# Designing a minibinder for a Gilvimarinus DP-EP family protein

An exposed β-strand poses a double chemical problem. Its backbone offers hydrogen bonds that demand precise alignment, while the surrounding side chains mix nonpolar surface with charges that are costly to remove from water. Our target, a DP-EP family protein from Gilvimarinus, presents such a site to a 76-residue minibinder. All structures and binding outcomes here come from computation, not measurement.

Target sequence, possibly one domain of the protein: MAKKTQNYELVVPKGGAQIVSIELSPQLPEKGSAQVWPMNGVGKKKSFQNITVAFDPESDADDRRYEKAVLVFHLKTDDKKGQWRFIEDGLIYAPGKGDTLHDIETRVAQDGCELVLTIHNFDDSNEDVDFSFVAMYRDNKSGEATIYTSADPGVRVGRPPG

Starting binder: EISEELRALLRQFERAKTREEKAKFLRELQRLMNSNEGFEFEERGNEIRIRGPPEFSDILESLFRFFVYFFFRRRR

A model of the two together, with the target as the first chain:
Amino acid sequence: MAKKTQNYELVVPKGGAQIVSIELSPQLPEKGSAQVWPMNGVGKKKSFQNITVAFDPESDADDRRYEKAVLVFHLKTDDKKGQWRFIEDGLIYAPGKGDTLHDIETRVAQDGCELVLTIHNFDDSNEDVDFSFVAMYRDNKSGEATIYTSADPGVRVGRPPG
Amino acid sequence: EISEELRALLRQFERAKTREEKAKFLRELQRLMNSNEGFEFEERGNEIRIRGPPEFSDILESLFRFFVYFFFRRRR
Repeated sequence: MAKKTQNYELVVPKGGAQIVSIELSPQLPEKGSAQVWPMNGVGKKKSFQNITVAFDPESDADDRRYEKAVLVFHLKTDDKKGQWRFIEDGLIYAPGKGDTLHDIETRVAQDGCELVLTIHNFDDSNEDVDFSFVAMYRDNKSGEATIYTSADPGVRVGRPPG
Repeated sequence: EISEELRALLRQFERAKTREEKAKFLRELQRLMNSNEGFEFEERGNEIRIRGPPEFSDILESLFRFFVYFFFRRRR
């Protein structure tokens, strides 16, 4: 049976804002291949692999000025063998997308255990932007640290067709 | 009017020192907003959705920032 990717869609209310808190489970590569890093809402059991953030197509300039989605990612890890931490911006843009970077703010906090991603809707010509997660894994035994990225875009920002 | 009531709740929210106190003011805020046309406040555990008329956006932005910092991020 082909494994189906579960997508979590956030539709920001017109002229409003939405906050969601998410646990992110980083994964070591398998045989050198990057893996999808699954997610779940804090306190929720349902797993998903992608988040889509969409803004209301009827928003006007006054609405867009204040519209935003805030995603708070908490690393959900088993620290027995090593420790994961977000580094730098915590995200990278997926190849071939994302030239509206002024709508995107990131903050890595709590010693790298938390990533706050803020997505604005300032530009009415905003194109889809995809992100992959970036985190460092430090092996407890050797002390060696390696930077990994998630396999697929974890977050997609788009505007519904108007 | 509702602008003054929202500002008063924001100040009370800022002064509250415990999560219990902040939760009380969150419930008061929800009641206020949902009783006024053009406002929407929905809370579902790991998620808050908020909307209001554009002229209230600065106040709502301030409240939104406090929700992020006090309810959705870890604190030490």

In the starting model, the binder's second strand runs along target residues 17 to 21, and its third helix and tail lie across neighboring strands. Each design is made from, and compared with, the best so far, called the baseline. All mutations are in the binder; residues belong to the binder unless marked as the target's.

## 1. p.Ile48Trp and p.Asp58Gln

This pair is flagged as probably binding more loosely than the baseline. Ile48, in the second strand, forms a backbone hydrogen bond with target Ile19, while helical Asp58 has no lasting contact. The variant yields no reliable complex. A bulky indole may crowd the paired strands, but the two mutations cannot be separated, and neither is kept.

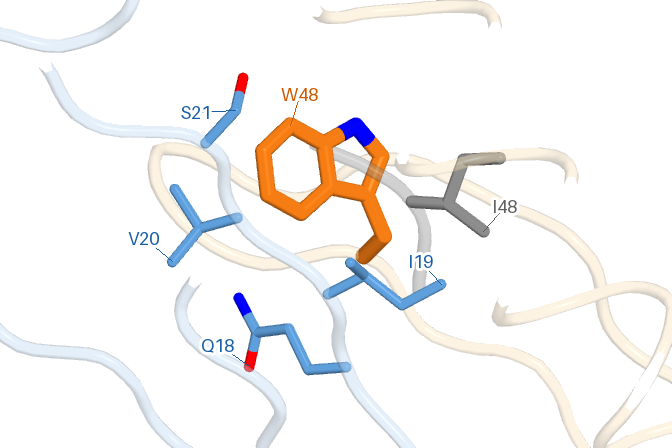
p.Ile48Trp is overlaid on the earlier pose near target Ile19 and Val20, with the old side chain gray, the new one orange and target residues blue. Here and below, any dashes link polar atoms that lie close in one sampled model; the description keeps to bonds found in a majority of the models.

## 2. p.Arg49Thr

Should p.Arg49Thr be made, recognition of the target is predicted to stay about the same. Arg49 reaches from the strand to hydrogen-bond with the backbone of target Val11 and rests against target Pro13 and Gln18. Threonine retains only the proline contact. Its preference for β-strands may compensate, or the exposed hydrogen bond may be worth little. The baseline keeps arginine.

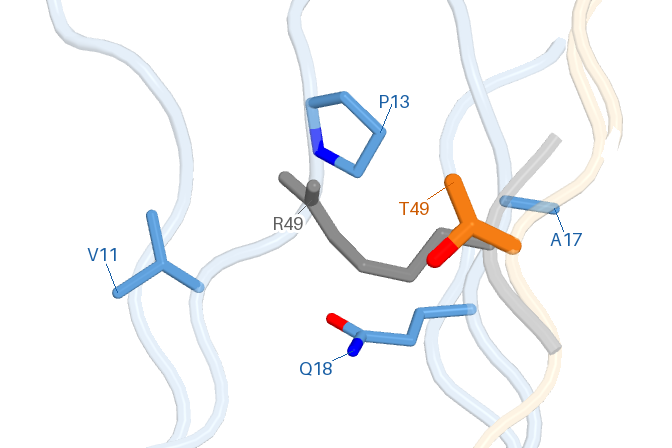
p.Arg49Thr is shown with target Val11, Pro13 and Gln18.

## 3. p.Asp58Thr and p.Arg74Lys

This variant, set against the baseline, is predicted to be a roughly equivalent binder. Neither residue at position 58 engages the target. In the tail, the backbone of Arg74 hydrogen-bonds to target Gln110 and Glu114, whereas lysine makes no persistent contact. Bonds from a presumably mobile tail may contribute little. Neither mutation is adopted.

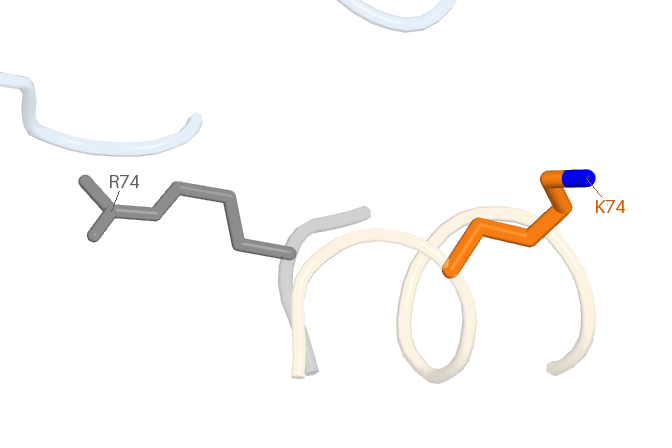
p.Arg74Lys is shown with the old binder overlaid on the new pose and no target residue near enough to draw.

## 4. p.Phe64Val and p.Arg76Gln

When these mutations are modeled, the complex is greatly stabilized. Phe64, on the third helix, touches target Ala17, Gln18, Ile19, Lys68 and Val70; valine touches only target Ile19. The terminal residue 76 has no stable contact in either form.

Strand residue Ile50 now also reaches target Ile19, suggesting that a smaller side chain lets helix and strand settle together around it. This design alone cannot assign the credit. Both mutations enter the baseline.

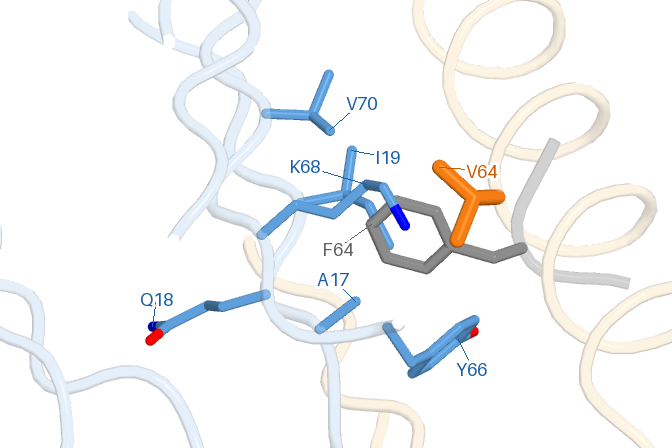
p.Phe64Val is shown with target Ala17, Ile19, Lys68 and Val70.

## 5. p.Leu60Met and p.Phe72Ser

These mutations are flagged as probably tightening binding. Helical position 60 stays out of the interface. Phe72, just past the helix, now lies against target Val72, Ala109, Gln110, Glu114 and Val116, and serine trades that packing for a hydrogen bond to target Glu114. A hydroxyl may suit the carboxylate better than a ring does, although methionine could also help within the binder. Both are carried forward.

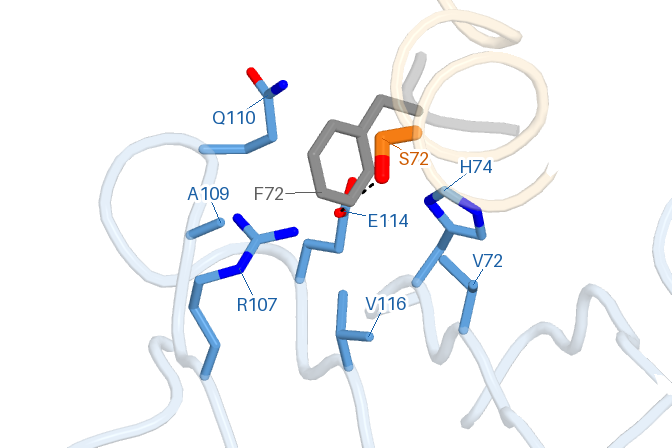
p.Phe72Ser is shown with target Val72, Gln110, Glu114 and Val116.

## 6. p.Ile50Thr and p.Phe71Ile

Should this pair be introduced, recognition is expected to deteriorate. Threonine preserves the backbone bond between strand position 50 and target Ala17. At the helix end, Phe71 covers target Ile19, Val20, Ser21 and Val72, and its backbone bonds to target His74. Isoleucine keeps only the contacts with target Ile19 and Ser21. Reduced coverage is a plausible cause, as is added polarity at position 50. The baseline stands.

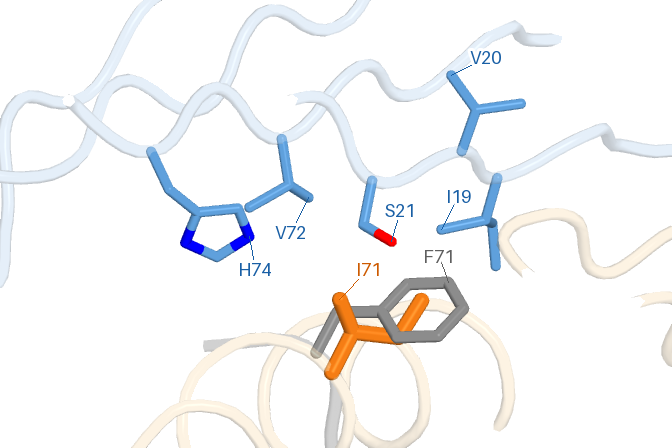
p.Phe71Ile is shown with target Ile19, Ser21, Val72 and His74.

## 7. p.Ser57Ile and p.Glu61Gln

Relative to the baseline, this variant is predicted to be a much weaker binder. On the third helix, Ser57 hydrogen-bonds to target Tyr66, and Glu61 forms a salt bridge with target Lys68. Isoleucine lacks the hydroxyl and glutamine lacks the charge. No dependable binding arrangement emerges, perhaps because two neighboring polar anchors go at once. Both mutations are discarded.

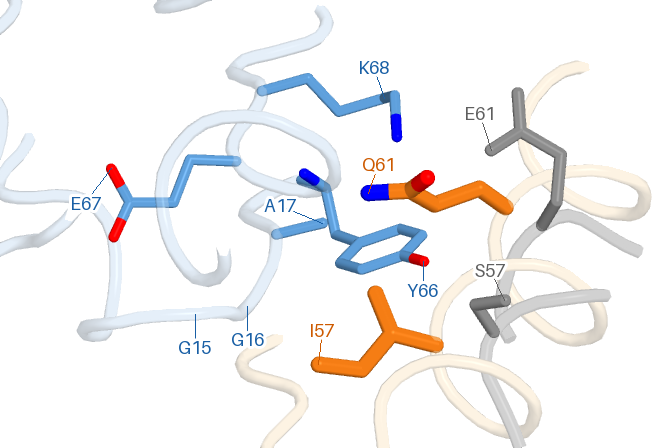
p.Ser57Ile and p.Glu61Gln are overlaid on the earlier pose near target Tyr66 and Lys68.

## 8. p.Gln76Arg

When p.Gln76Arg is modeled, the complex is essentially unaffected. Neither terminal residue holds a contact with the target, and glutamine stays. This reversal isolates half of design 4 and points to p.Phe64Val as the likely source of that gain.

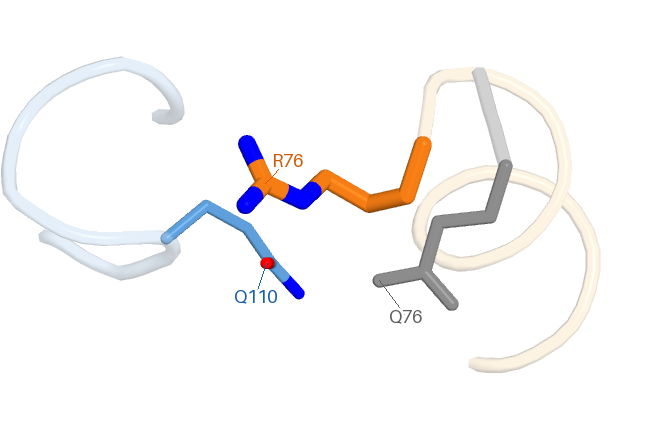
p.Gln76Arg is shown with target Gln110.

## 9. p.Pro54Glu and p.Phe71Asn

This combination is flagged as probably binding far more loosely. Loop residue Pro54 only grazes target Tyr66. Glutamate forms a salt bridge with target Arg65 but also approaches the like charge of target Asp62. Asn71 hydrogen-bonds to target Ser21 while surrendering the ring's packing, and Arg75 gains a salt bridge to target Glu23.

The new polar bonds apparently cannot repay the lost nonpolar cover, the repulsion or the loss of proline's rigidity. The baseline is retained.

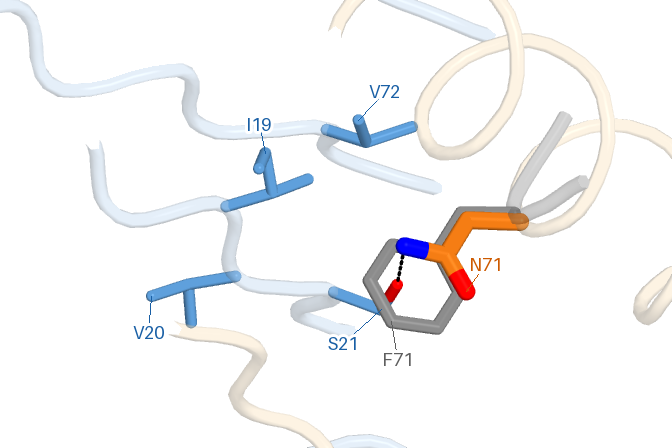
p.Phe71Asn is shown with target Ile19, Val20, Ser21 and Val72.

## 10. p.Glu61Pro

Should p.Glu61Pro be made, predicted recognition deteriorates sharply. The salt bridge to target Lys68 disappears, with nothing in its place. Proline also lacks the amide hydrogen that a helix needs, so the penalty may reflect distortion as well as lost charge. Glutamate remains.

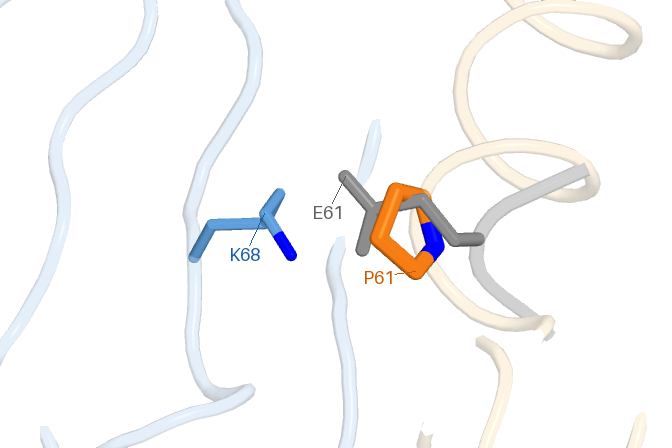
p.Glu61Pro is shown with target Lys68.

## 11. p.Arg44Tyr and p.Val68Trp

Set against the baseline, this variant is computed to bind much more weakly. Loop residue Arg44 skims target Lys44, and helical Val68 nestles against target Val70 and Val116. The model cannot place the variant with confidence. Tryptophan may be too large for a spot that valine fills, though tyrosine could share responsibility. Neither is kept.

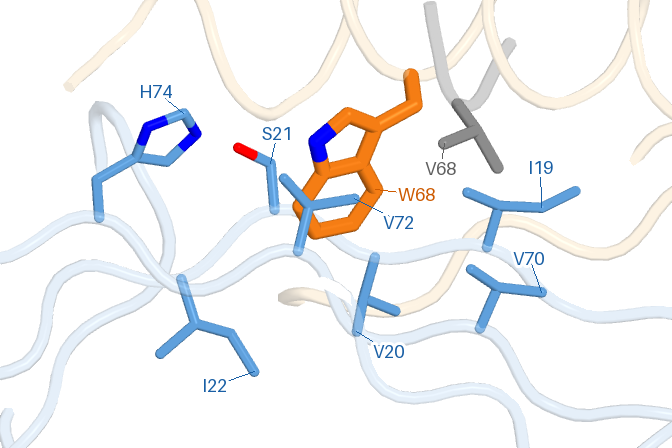
p.Val68Trp is overlaid on the earlier pose near target Ile19, Val70 and Val72.

## 12. p.Val64Phe and p.Ser72Glu

When this pair is modeled, the complex is strongly destabilized. The restored ring spreads beyond target Ile19 to target Ala17, Lys68 and Val70. Glu72 gains a salt bridge with target Arg107, but replaces serine's hydrogen bond to target Glu114 with a close approach of like charges. Crowding and repulsion may both contribute. Val64 and Ser72 stay.

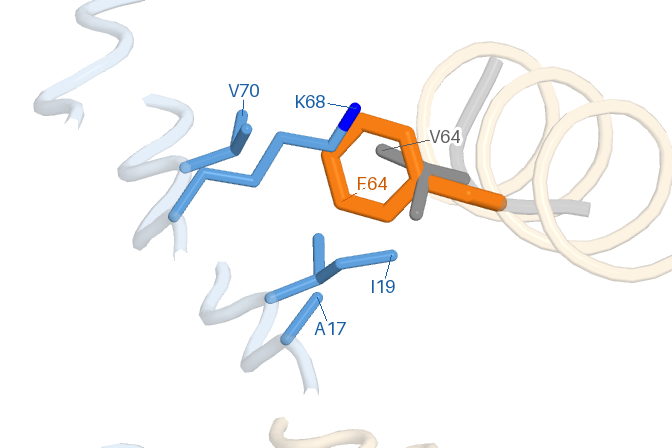
p.Val64Phe is shown with target Ala17, Ile19, Lys68 and Val70.

## 13. p.Ile50Pro

This mutation is flagged as probably making binding far looser. Ile50 pairs with target Ala17 through the backbone, and the proline variant has no credible bound arrangement. Threonine preserved that pairing in design 6, but proline cannot donate a backbone hydrogen bond and probably disrupts the strand. Isoleucine is retained.

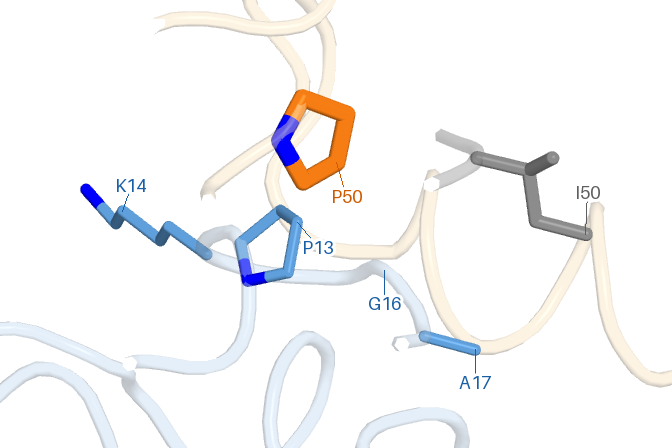
p.Ile50Pro is overlaid on the earlier pose near target Gly16 and Ala17.

## 14. p.Asn46His and p.Pro54Leu

Should both be made, recognition is expected to deteriorate severely. Asn46, just before the strand, bonds to the backbone of target Ser21 through both main chain and side chain, and touches target Gly41 and Val42. Pro54 has only its glancing contact with target Tyr66. The variant cannot be positioned reliably. Histidine may miss asparagine's bonding geometry, or leucine may loosen the loop after the strand. Neither is adopted.

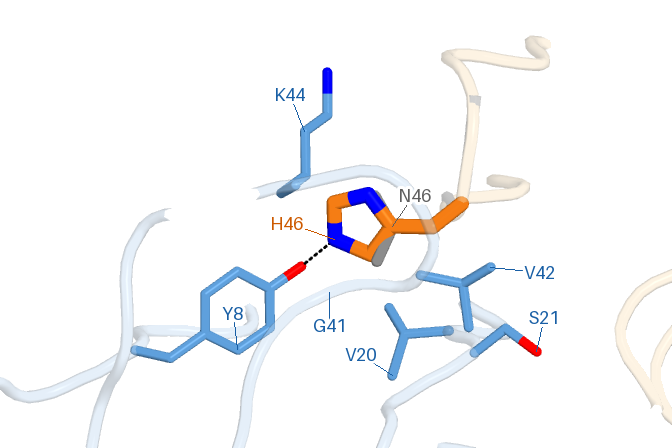
p.Asn46His is shown with target Ser21, Gly41 and Val42.

## 15. p.Asn46Trp and p.Val64Met

This variant is predicted to be a weaker binder than the baseline. Trp46 keeps the main-chain pairing with target Ser21 and spreads onto target Tyr8, Val20, Ile22, Lys44 and Phe48, but loses asparagine's side-chain hydrogen bond. Met64 reaches past target Ile19 to target Lys68. Broader contact evidently need not mean better fit. The baseline is unchanged.

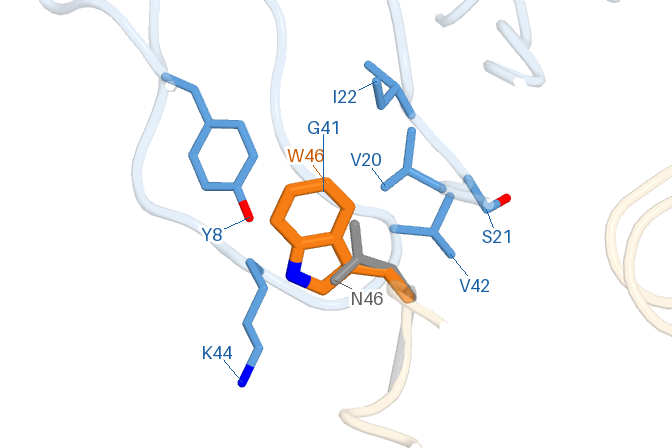
p.Asn46Trp is shown with target Tyr8, Ser21, Ile22 and Lys44.

## 16. p.Val64Met

When p.Val64Met is modeled alone, the complex is destabilized. Methionine adds target Lys68 and Val70 to valine's single partner, target Ile19, much as phenylalanine did. Both results suggest that this position has room only for a compact side chain. Methionine could therefore explain design 15, leaving the effect of Trp46 unresolved. Valine stays.

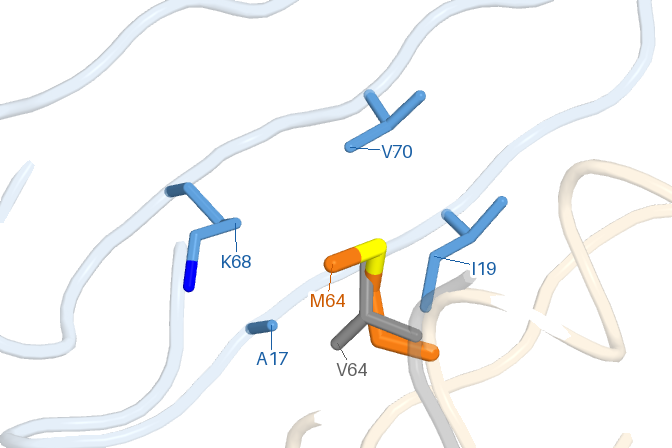
p.Val64Met is shown with target Ile19, Lys68 and Val70.

## 17. p.Arg44Ser and p.Ser57His

This pair is flagged as probably binding more tightly. Ser44, like arginine, only brushes target Lys44, but it removes a positive charge near that lysine. His57 gives up serine's hydrogen bond to target Tyr66 while still lying against it, so that bond appears dispensable. Reduced repulsion or ring-to-ring packing could explain the gain. Both mutations join the baseline.

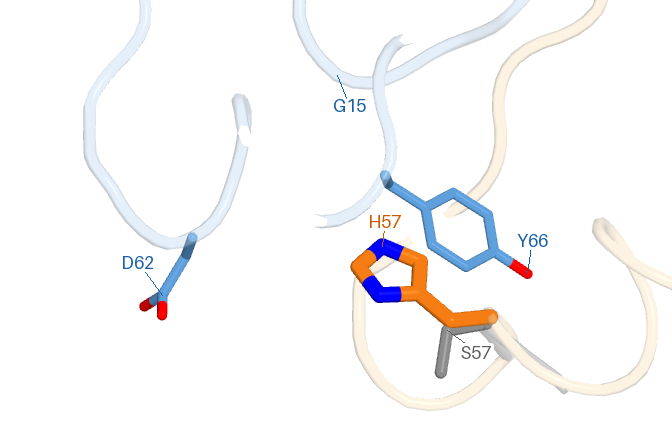
p.Ser57His is shown with target Asp62 and Tyr66.

## 18. p.Glu47Asp

Should p.Glu47Asp be made, recognition is predicted to improve. Both acids at this strand position hydrogen-bond to target Tyr8 and Gln18 and touch target Val20, but aspartate also packs against target Gln18. The backbone of Ser44 gains a bond to target Lys44, while Arg49 loses one to target Gln18. The shorter side chain may hold the same polar partners with less conformational cost. Aspartate is carried forward.

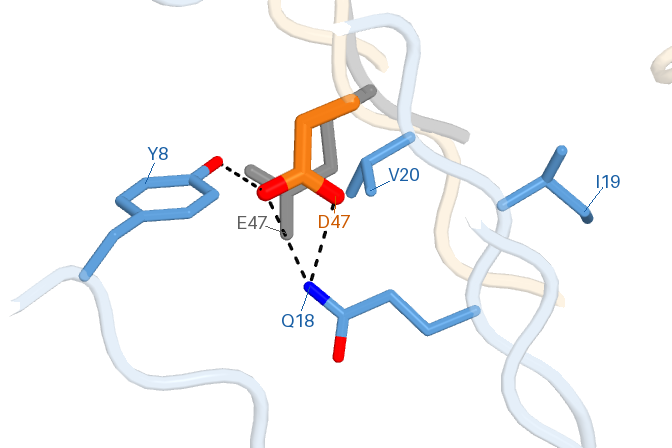
p.Glu47Asp is shown with target Tyr8, Gln18 and Val20.

## 19. p.Asp47Glu and p.Glu61Asp

Against the baseline, this variant is expected to be a weaker binder. Glu47 keeps its hydrogen bonds but loses the packing against target Gln18, and Asp61 maintains the salt bridge to target Lys68. Undoing design 18 could account for the decline, so the effect of Asp61 remains uncertain. Neither mutation is kept.

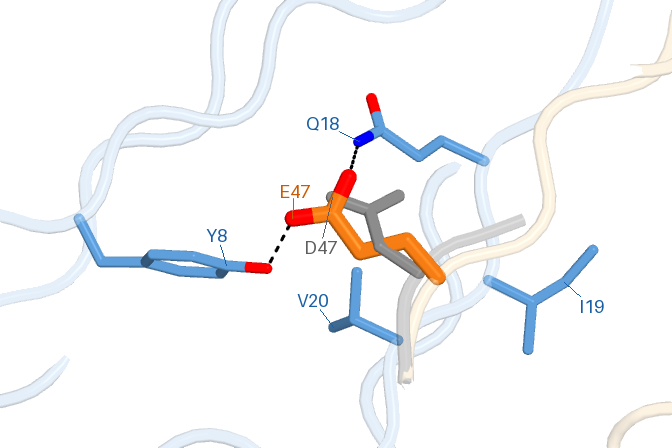
p.Asp47Glu is shown with target Tyr8, Gln18 and Val20.

## What the target favors

Design 18 is the best overall and is predicted to bind far better than the starting binder, with a confidently modeled interface. It carries p.Arg44Ser, p.Glu47Asp, p.Ser57His, p.Leu60Met, p.Phe64Val, p.Phe72Ser and p.Arg76Gln.

Final binder: EISEELRALLRQFERAKTREEKAKFLRELQRLMNSNEGFEFEESGNDIRIRGPPEFHDIMESLVRFFVYFFSRRRQ

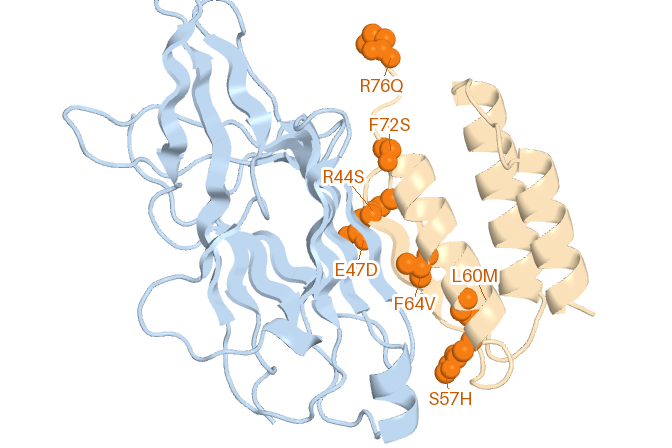
The final complex is shown with the target pale blue, the binder pale orange and side chains that differ from the start as orange spheres.

The predictions favor an intact strand, with binder positions 46, 48 and 50 paired to the backbone of target Ser21, Ile19 and Ala17. Asparagine at 46 adds a side-chain bond, and a short acid at 47 suits target Tyr8 and Gln18. Over the nonpolar patch at target Ile19, Val70 and Val72, they favor compact valines at 64 and 68, with aromatic rings at 67 and 71.

Around the rim, the preferred design places an acid at 61 opposite target Lys68, histidine at 57 against target Tyr66, and small neutral serines at 44 and 72, although the last three residues were introduced only alongside other mutations. Positions 49, 74 and 76 tolerate the substitutions tried.

The predictions most clearly disfavor proline at 50 or 61 and a large side chain at 64. With less certainty, because the mutations came in pairs, they also argue against tryptophan at 48 or 68, replacing Pro54 or Phe71, and placing an acid at 72 beside target Glu114.